Client: The site features a tryptophan on a strand of the target, the alpha subunit of protocatechuate 3,4-dioxygenase from Actinomycetota.

The target sequence is: MTLTPSQTIGPFFGHALPYSAGPYLVGADDPAGWWLRGRVCDGAGEPVPDALIEIWQADPAGRLDHSAGFRGFGRCPTDEAGDFALHTVKPGPVVGADGLRHAPYLAVTLFARGLLRHLYTRVYFPDEPAANAADPLLNQLPEPQRATLLARQTEDGYAFDIRLQGEHETVFFTS

The starting minibinder is: QLEKDLKKRLKIIEKKEFKSLNEALDFAYQQAFELVKKYGLNGEQIFEVLRELITKVHPKILSQ

This is the structural model for those sequences.
């Protein structure tokens, strides 16, 4: 038997311990690197400054095994404006054991004070329309919900805002 | 001591079956929390423990 997720996970977001390399899924000098930036907002549209964003991804070749030294994981607390930023490279598409091709995506876990448990979502890329259209997980969602998982392109990477509640609430996967 | 305990937990993940990515993530976070409590980890140690555990669980879901 294990503790419930809310009892187990709560301390992680309350201890946004400093680690300067935490936001870097790849090193700051990686020539393929770009920034994923965003803001976490509550149901009233107000910033959530006590949140923690964690990202995991496949490497650029779509490999899930980071044994070749690909860091592929980062964590970044939100600041007082609710903003976060993580530095990474675009993951490759992944073919699962079932033969289904998954579009490039970032696995996102969110912790915030007041949540009973962490929330899981994914970031998909706007410049992968064919892959997104064939993605098994996105195909389970109606169009308005799919749109909440698409990043926007920016000059130095991508932007992805997370809305915890409301009409345009980001889709979170619970199972 | 921490490294040996982490490697033991990673081996458990290798052998464990998960029904969903969320179940696997919950398990990985639970393992990380136990290490944080047991050894009093600092921010860098928390980061590395999470990176190892999260990386180990992701292939388990997509290989099903």
């Amino acid at each position: 038997m294990t503790l419930t997720p809310s009892q187990t996970i709560g301390p992680f977001f309350g201890h946004a311990l400093p680690y300067s390399a935490g936001p870097y899924l790849v090193g700051a000098d990686d020539p393929a690197g770009w920034w994923l930036r965003g803001r976490v907002c509550d149901g009233a549209g107000e910033p959530v400054p006590d949140a923690l964003i964690e990202i995991w991804q496949a490497d650029p070749a779509g490999r899930l095994d980071h044994s070749a030294g690909f860091r592929g994981f980062g964590r970044c607390p939100t600041d007082e404006a609710g903003d976060f930023a993580l530095h990474t490279v675009k993951p490759g598409p992944v073919v699962g054991a079932d033969g289904l091709r998954h579009a490039p995506y970032l696995a996102v876990t969110l912790f915030a004070r007041g949540l009973l448990r962490h929330l899981y979502t994914r970031v998909y890329f706007p410049d992968e329309p064919a892959a997104n259209a064939a993605d098994p997980l996105l195909n389970q969602l109606p169009e308005p919900q799919r749109a909440t998982l698409l990043a926007r392109q920016t000059e130095d990477g991508y932007a992805f805002d997370i809305r915890l509640q409301g009409e345009h609430e980001t889709v979170f996967f619970t199972s | 001591q921490l490294e040996k305990d982490l490697k033991k937990r990673l081996k458990i993940i290798e052998k464990k079956e998960f029904k969903s990515l969320n179940e696997a993530l919950d398990f990985a976070y639970q393992q990380a929390f136990e290490l944080v409590k047991k050894y009093g980890l600092n921010g860098e140690q928390i980061f590395e423990v999470l990176r190892e555990l999260i990386t180990k669980v992701h292939p388990k879901i997509l290989s099903q």

How do they meet?

Consultant: Two binder helices lie across strands and loops around that tryptophan, target Trp56. All structures and binding effects here come from prediction, with none measured at the bench.

Client: What about changing binder Glu48 to Phe and His58 to Asn? The glutamate forms a salt bridge with target Arg71, and the histidine rests against Trp56.

Consultant: That design comes out far behind in the prediction. It has no reliable placement, and the effects of the two changes cannot be separated.

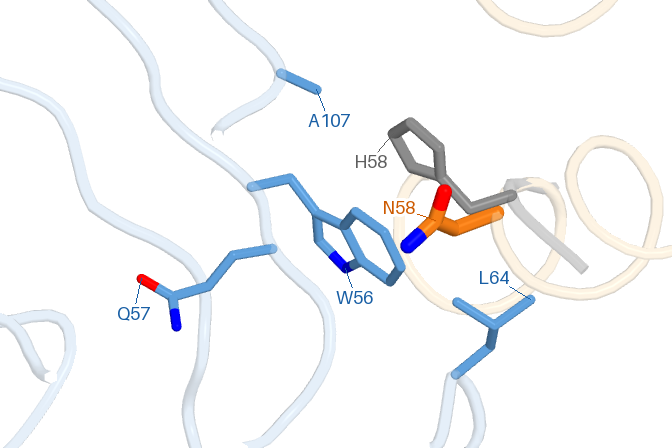
His58 to Asn is overlaid on the earlier pose near target Trp56 and Leu64, with the old side chain gray, the new orange and target residues blue. Throughout, dashed lines are the polar contacts of just the one model drawn; the description keeps to bonds found in a majority of the models.

Client: And Glu44 to Asp, where the binder leans on target Tyr19?

Consultant: The modelled interaction gets much weaker. Asp still reaches Tyr19, but binder Phe33 and Ile46 leave target Phe12, and binder Asn22 loses its hydrogen bond to the backbone of target Phe173. The shorter side chain may alter how the helices sit.

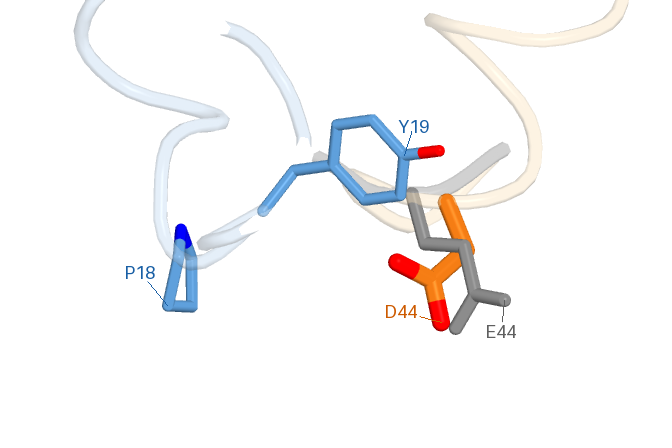
Glu44 to Asp is shown beside target Pro18 and Tyr19.

Client: What does His58 to Lys do, replacing the ring against target Trp56?

Consultant: It underperforms badly in silico, without a dependable pose. A flexible, charged chain is probably a poor substitute for a compact ring there.

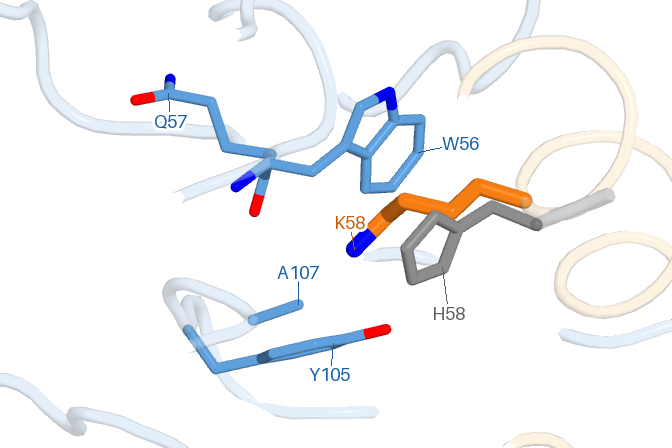
His58 to Lys is overlaid on the earlier pose near target Trp56 and Tyr105.

Client: Binder Leu21 touches target Tyr120. How does Leu21 to Ile fare?

Consultant: It comes out ahead in the prediction and becomes the current lead. Ile keeps Tyr120 and adds target Ser175, although binder Ile46 loses target Phe12. Branching nearer the backbone may fit this spot better.

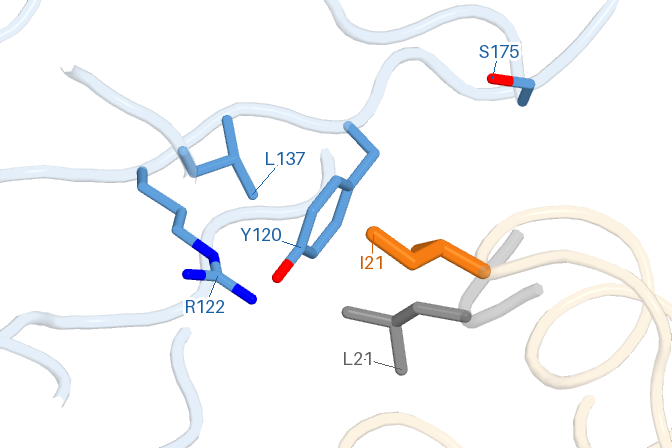
Leu21 to Ile is shown with target Tyr120 and Ser175.

Client: What about Gln31 to Ala, at a helix position with no consistent target contact?

Consultant: The prediction is essentially unchanged, so Gln stays. Ala makes no lasting contact either, which probably explains the tie.

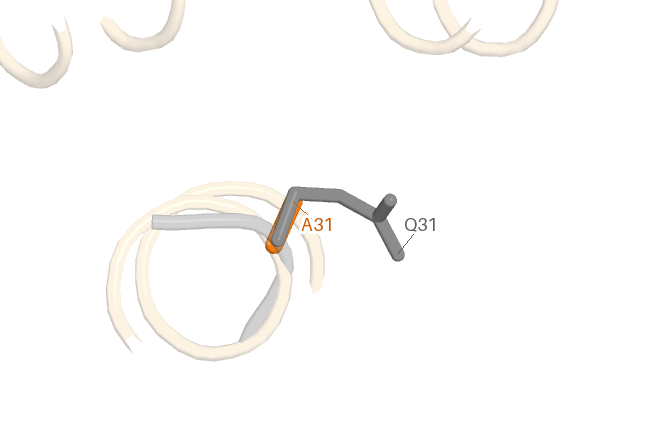
Gln31 to Ala is shown with no target residue near enough to draw.

Client: Suppose Glu44 to Trp accompanies His58 to Lys, at the contacts with target Tyr19 and Trp56 respectively?

Consultant: The pair falls far behind the current lead in the prediction, and its placement is uncertain. Lys58 was already damaging alone, so this says little about Trp44.

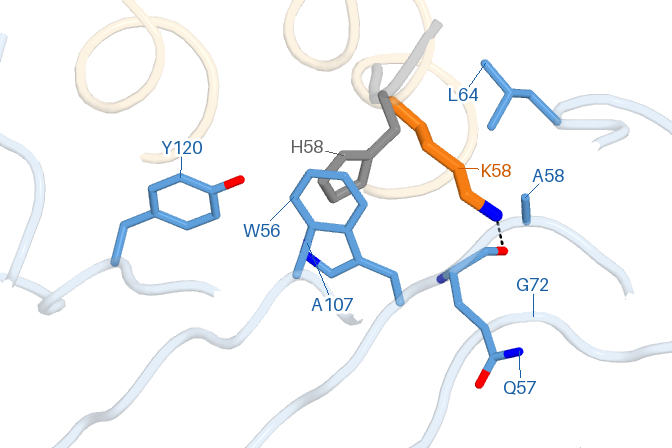
His58 to Lys is shown among target Trp56, Leu64 and Tyr120.

Client: And His58 to Ile, putting a hydrophobic side chain against target Trp56?

Consultant: The modelled interaction weakens sharply. Ile still touches Trp56, as binder Pro59 now does, while binder Leu50 loses target Arg75. Contact alone seems insufficient, and histidine's flat shape or polarity may matter.

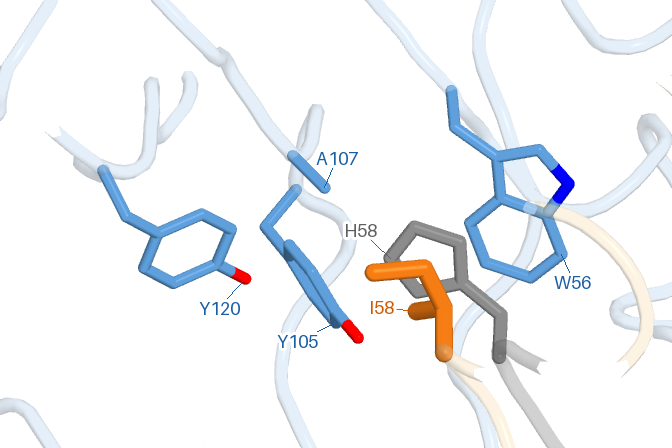
His58 to Ile is shown near target Trp56 and Tyr120.

Client: Binder Ile21 meets target Tyr120 and Ser175. What happens with Ile21 to Met?

Consultant: It performs about equally in silico, and Ile stays. Met keeps Tyr120 but drops Ser175, and binder Leu62 loses target His102. That suggests the Ser175 contact is not the whole explanation for Ile's advantage over Leu.

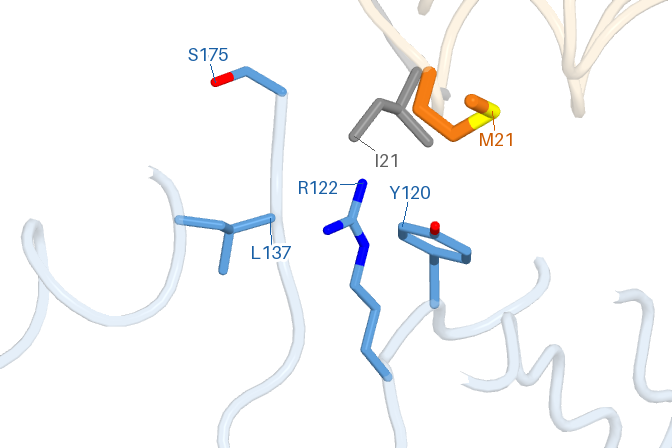
Ile21 to Met is shown beside target Tyr120 and Ser175.

Client: What about Phe47 to Met with Arg51 to Met? The phenyl ring sits among target Tyr19, Gly22, Arg71, Phe73, Gly74 and Arg75, and the binder's arginine lies against Arg71 and Phe73.

Consultant: This design underperforms in silico. Most contacts survive, but Met47 misses target Gly74 and binder Leu50 loses Arg75. Either change could contribute.

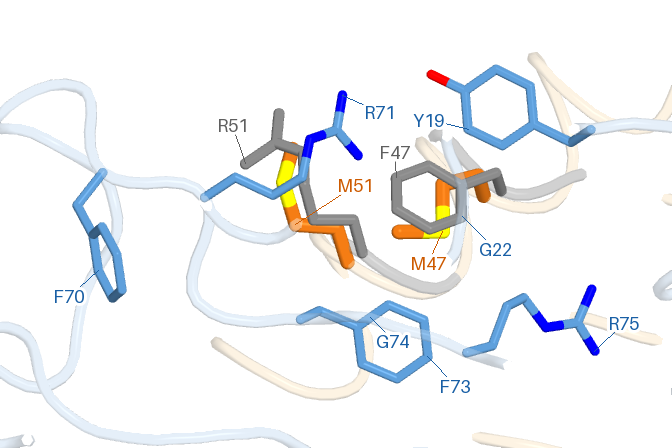
Phe47 to Met and Arg51 to Met are shown with target Tyr19, Arg71 and Phe73.

Client: And Phe47 to Met alone, in that same pocket?

Consultant: It also comes out behind in the prediction. Met reaches all the same neighbours, so the contacts don't explain the loss. A rigid aromatic face may fill the space better.

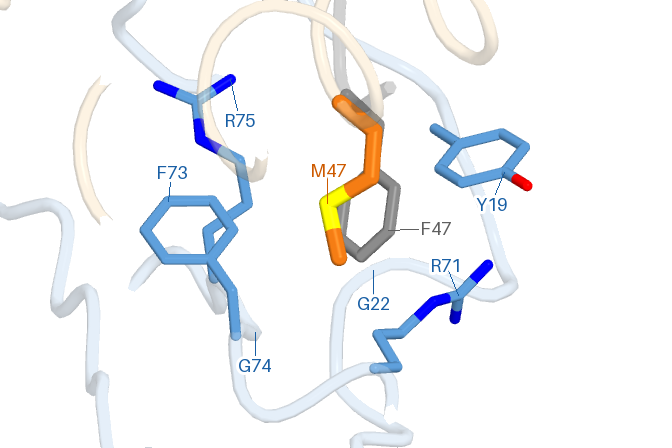
Phe47 to Met is shown among target Tyr19, Phe73 and Arg75.

Client: Binder Asn22 hydrogen-bonds to target His118 and the backbone of Phe173 and Thr174. How about Asn22 to Asp?

Consultant: The modelled interaction becomes far weaker. Asp forms a salt bridge with target Arg117 and touches Thr174, but the hydrogen bonds vanish, the pose shifts and binder Ser20 leaves target Ser175. The likely cause is that Asp lacks the amide's hydrogen-bond donor.

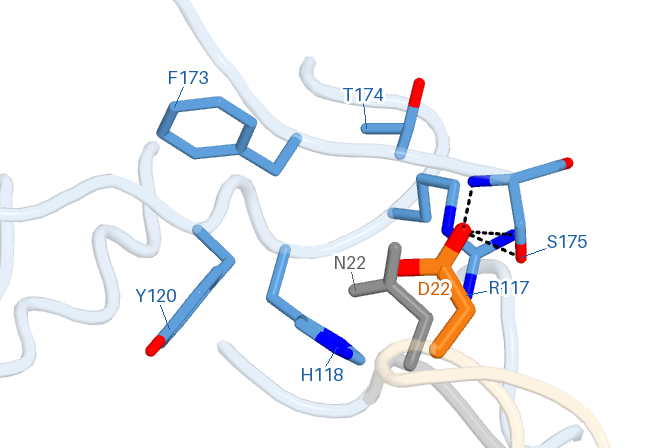
Asn22 to Asp is shown with target Arg117, His118, Phe173 and Thr174.

Client: What if Gln31 to Ala comes with Ile46 to Thr? The glutamine has no regular partner, and the isoleucine only grazes target Ala16 and Arg75.

Consultant: Together they outperform the current lead in silico, and both carry forward. Ala31 stays clear of the target and Thr46 just brushes Arg75, so contacts offer little explanation. The earlier tie for Ala31 points toward Thr46, or toward the combination.

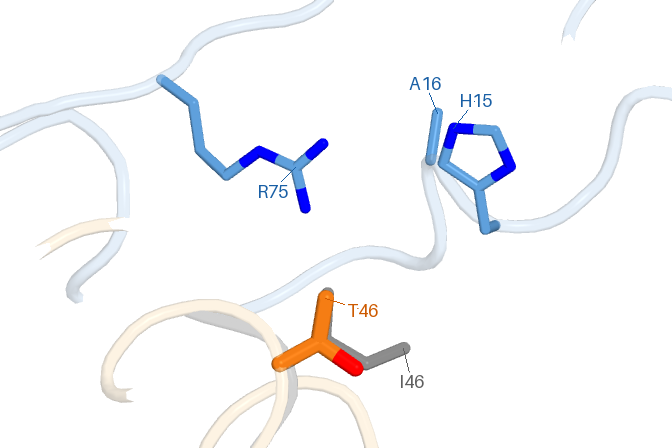
Ile46 to Thr is shown near target His15, Ala16 and Arg75.

Client: How does Phe47 to Tyr do, in the pocket lined by target Tyr19 and Phe73?

Consultant: It comes out about level in the prediction, so Phe remains. Tyr adds hydrogen bonds to target Arg71 and the Phe73 backbone, but loses Gly74, and some packing along the other helix goes too. Gains and losses may cancel.

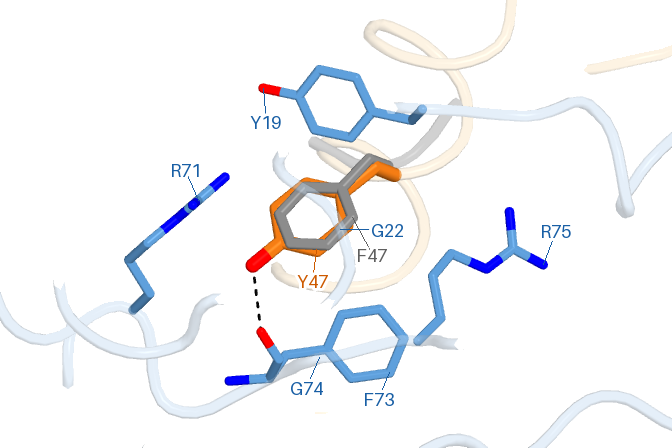
Phe47 to Tyr is shown with target Tyr19, Arg71 and Phe73.

Client: Binder Pro59 sits in a helix against target Leu64. What about Pro59 to Val?

Consultant: The modelled interaction gets stronger, making this the current lead. Val keeps Leu64. Binder Leu62 gains target Trp56 and a backbone-to-backbone hydrogen bond with Ala97, and binder Leu25 reaches target Thr109, though a few other contacts go. Removing proline plausibly lets the helix end settle against the target.

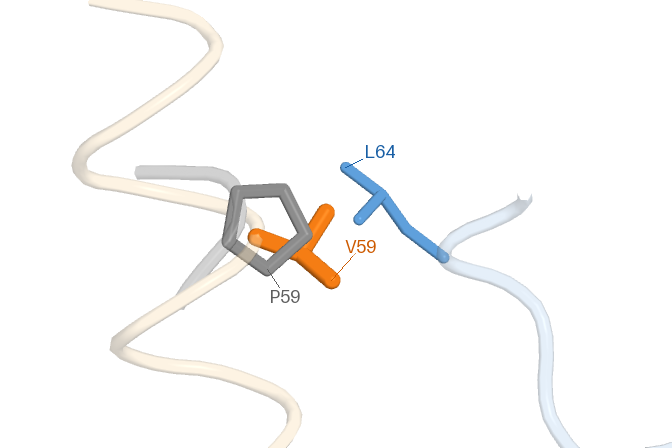
Pro59 to Val is shown beside target Leu64.

Client: And Phe47 to Leu with His58 to Asn? The first occupies the target's Phe73 pocket, and the second touches its Trp56 and Tyr120.

Consultant: That design underperforms severely in silico. The binder docks differently, with Leu47 by target Trp56 and Leu64, and Asn58 hydrogen-bonded to target Glu54 and Arg75. Losing both rings may remove what sets its orientation.

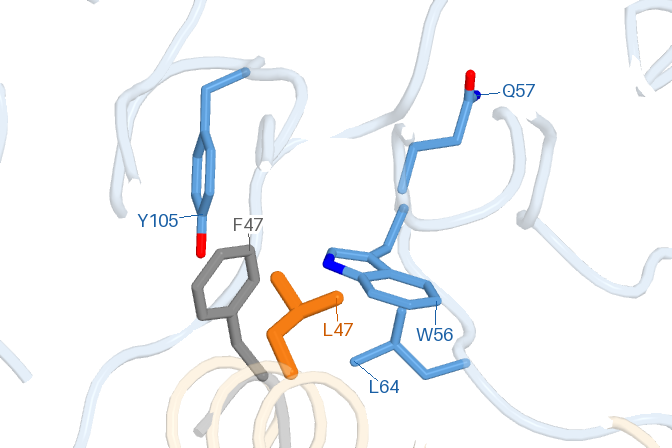
Phe47 to Leu is shown near target Trp56 and Leu64, with the old binder overlaid on the new pose.

Client: What about Glu44 to Lys, reversing the charge next to target Tyr19?

Consultant: The modelled interaction holds steady, and Glu stays. Lys still lies against Tyr19, and binder Leu62 picks up target His102. Given the Asp result, reach probably matters more than charge here.

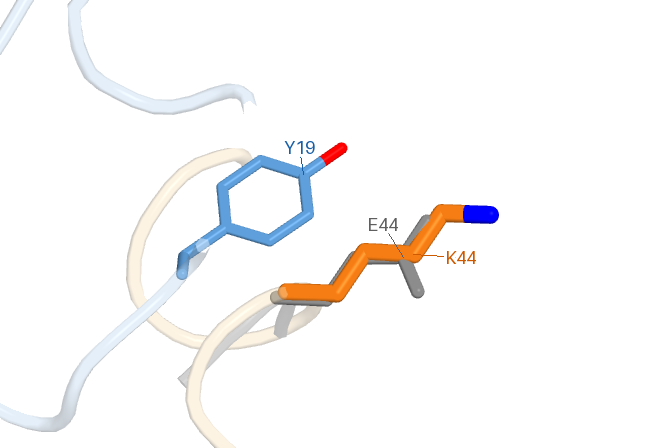
Glu44 to Lys is shown against target Tyr19.

Client: How about Leu25 to Thr with Phe47 to Tyr? The leucine contacts target Thr109, His118 and Tyr120, while the phenylalanine fills its usual pocket.

Consultant: The prediction puts this far behind. The binder adopts another pose, with Thr25 skimming target Arg71 and Tyr47 hydrogen-bonding to target Glu54 and Thr109. Since Tyr47 was tolerated earlier, losing leucine's hydrophobic bulk is the likelier cause, though that change is not isolated.

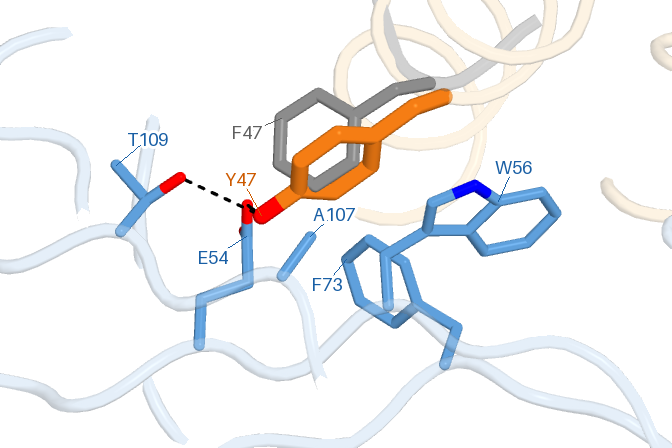
Phe47 to Tyr is shown near target Glu54, Trp56 and Thr109, with the old binder overlaid on the new pose.

Client: Which design is best overall?

Consultant: The one combining Leu21 to Ile, Gln31 to Ala, Ile46 to Thr and Pro59 to Val. It comes out far ahead of the start in the prediction, with a confidently modelled interface.

Its sequence is: QLEKDLKKRLKIIEKKEFKSINEALDFAYQAAFELVKKYGLNGEQTFEVLRELITKVHVKILSQ

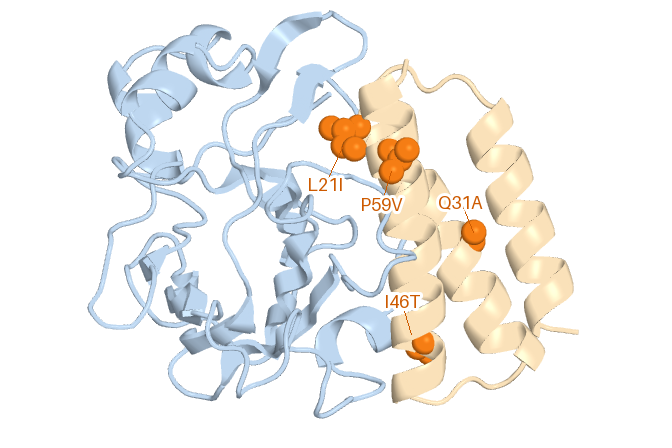
The final complex is shown with the target pale blue, the binder pale orange and the changed side chains as orange spheres.

Client: So what does this target want from a binder?

Consultant: On one binder helix, the predictions favor His58 against target Trp56 and an aromatic ring, Phe or Tyr, at position 47 in the Phe73 pocket. They also favor Val over Pro at 59 and a long side chain, Glu or Lys, at 44.

On the other helix, they favor Ile or Met at 21, the Asn22 amide and probably Leu25, with Ala31 preferred when paired with Thr46. Binder Asp26 forms a salt bridge with target Arg117, and binder Tyr29 hydrogen-bonds to target Glu54 and Thr109, though neither position is varied.

The predictions argue against Lys or Ile at 58, Met at 47 and Asp at 22 or 44. The modelled gains come from modest changes around the central contacts that leave those rings and the amide in place.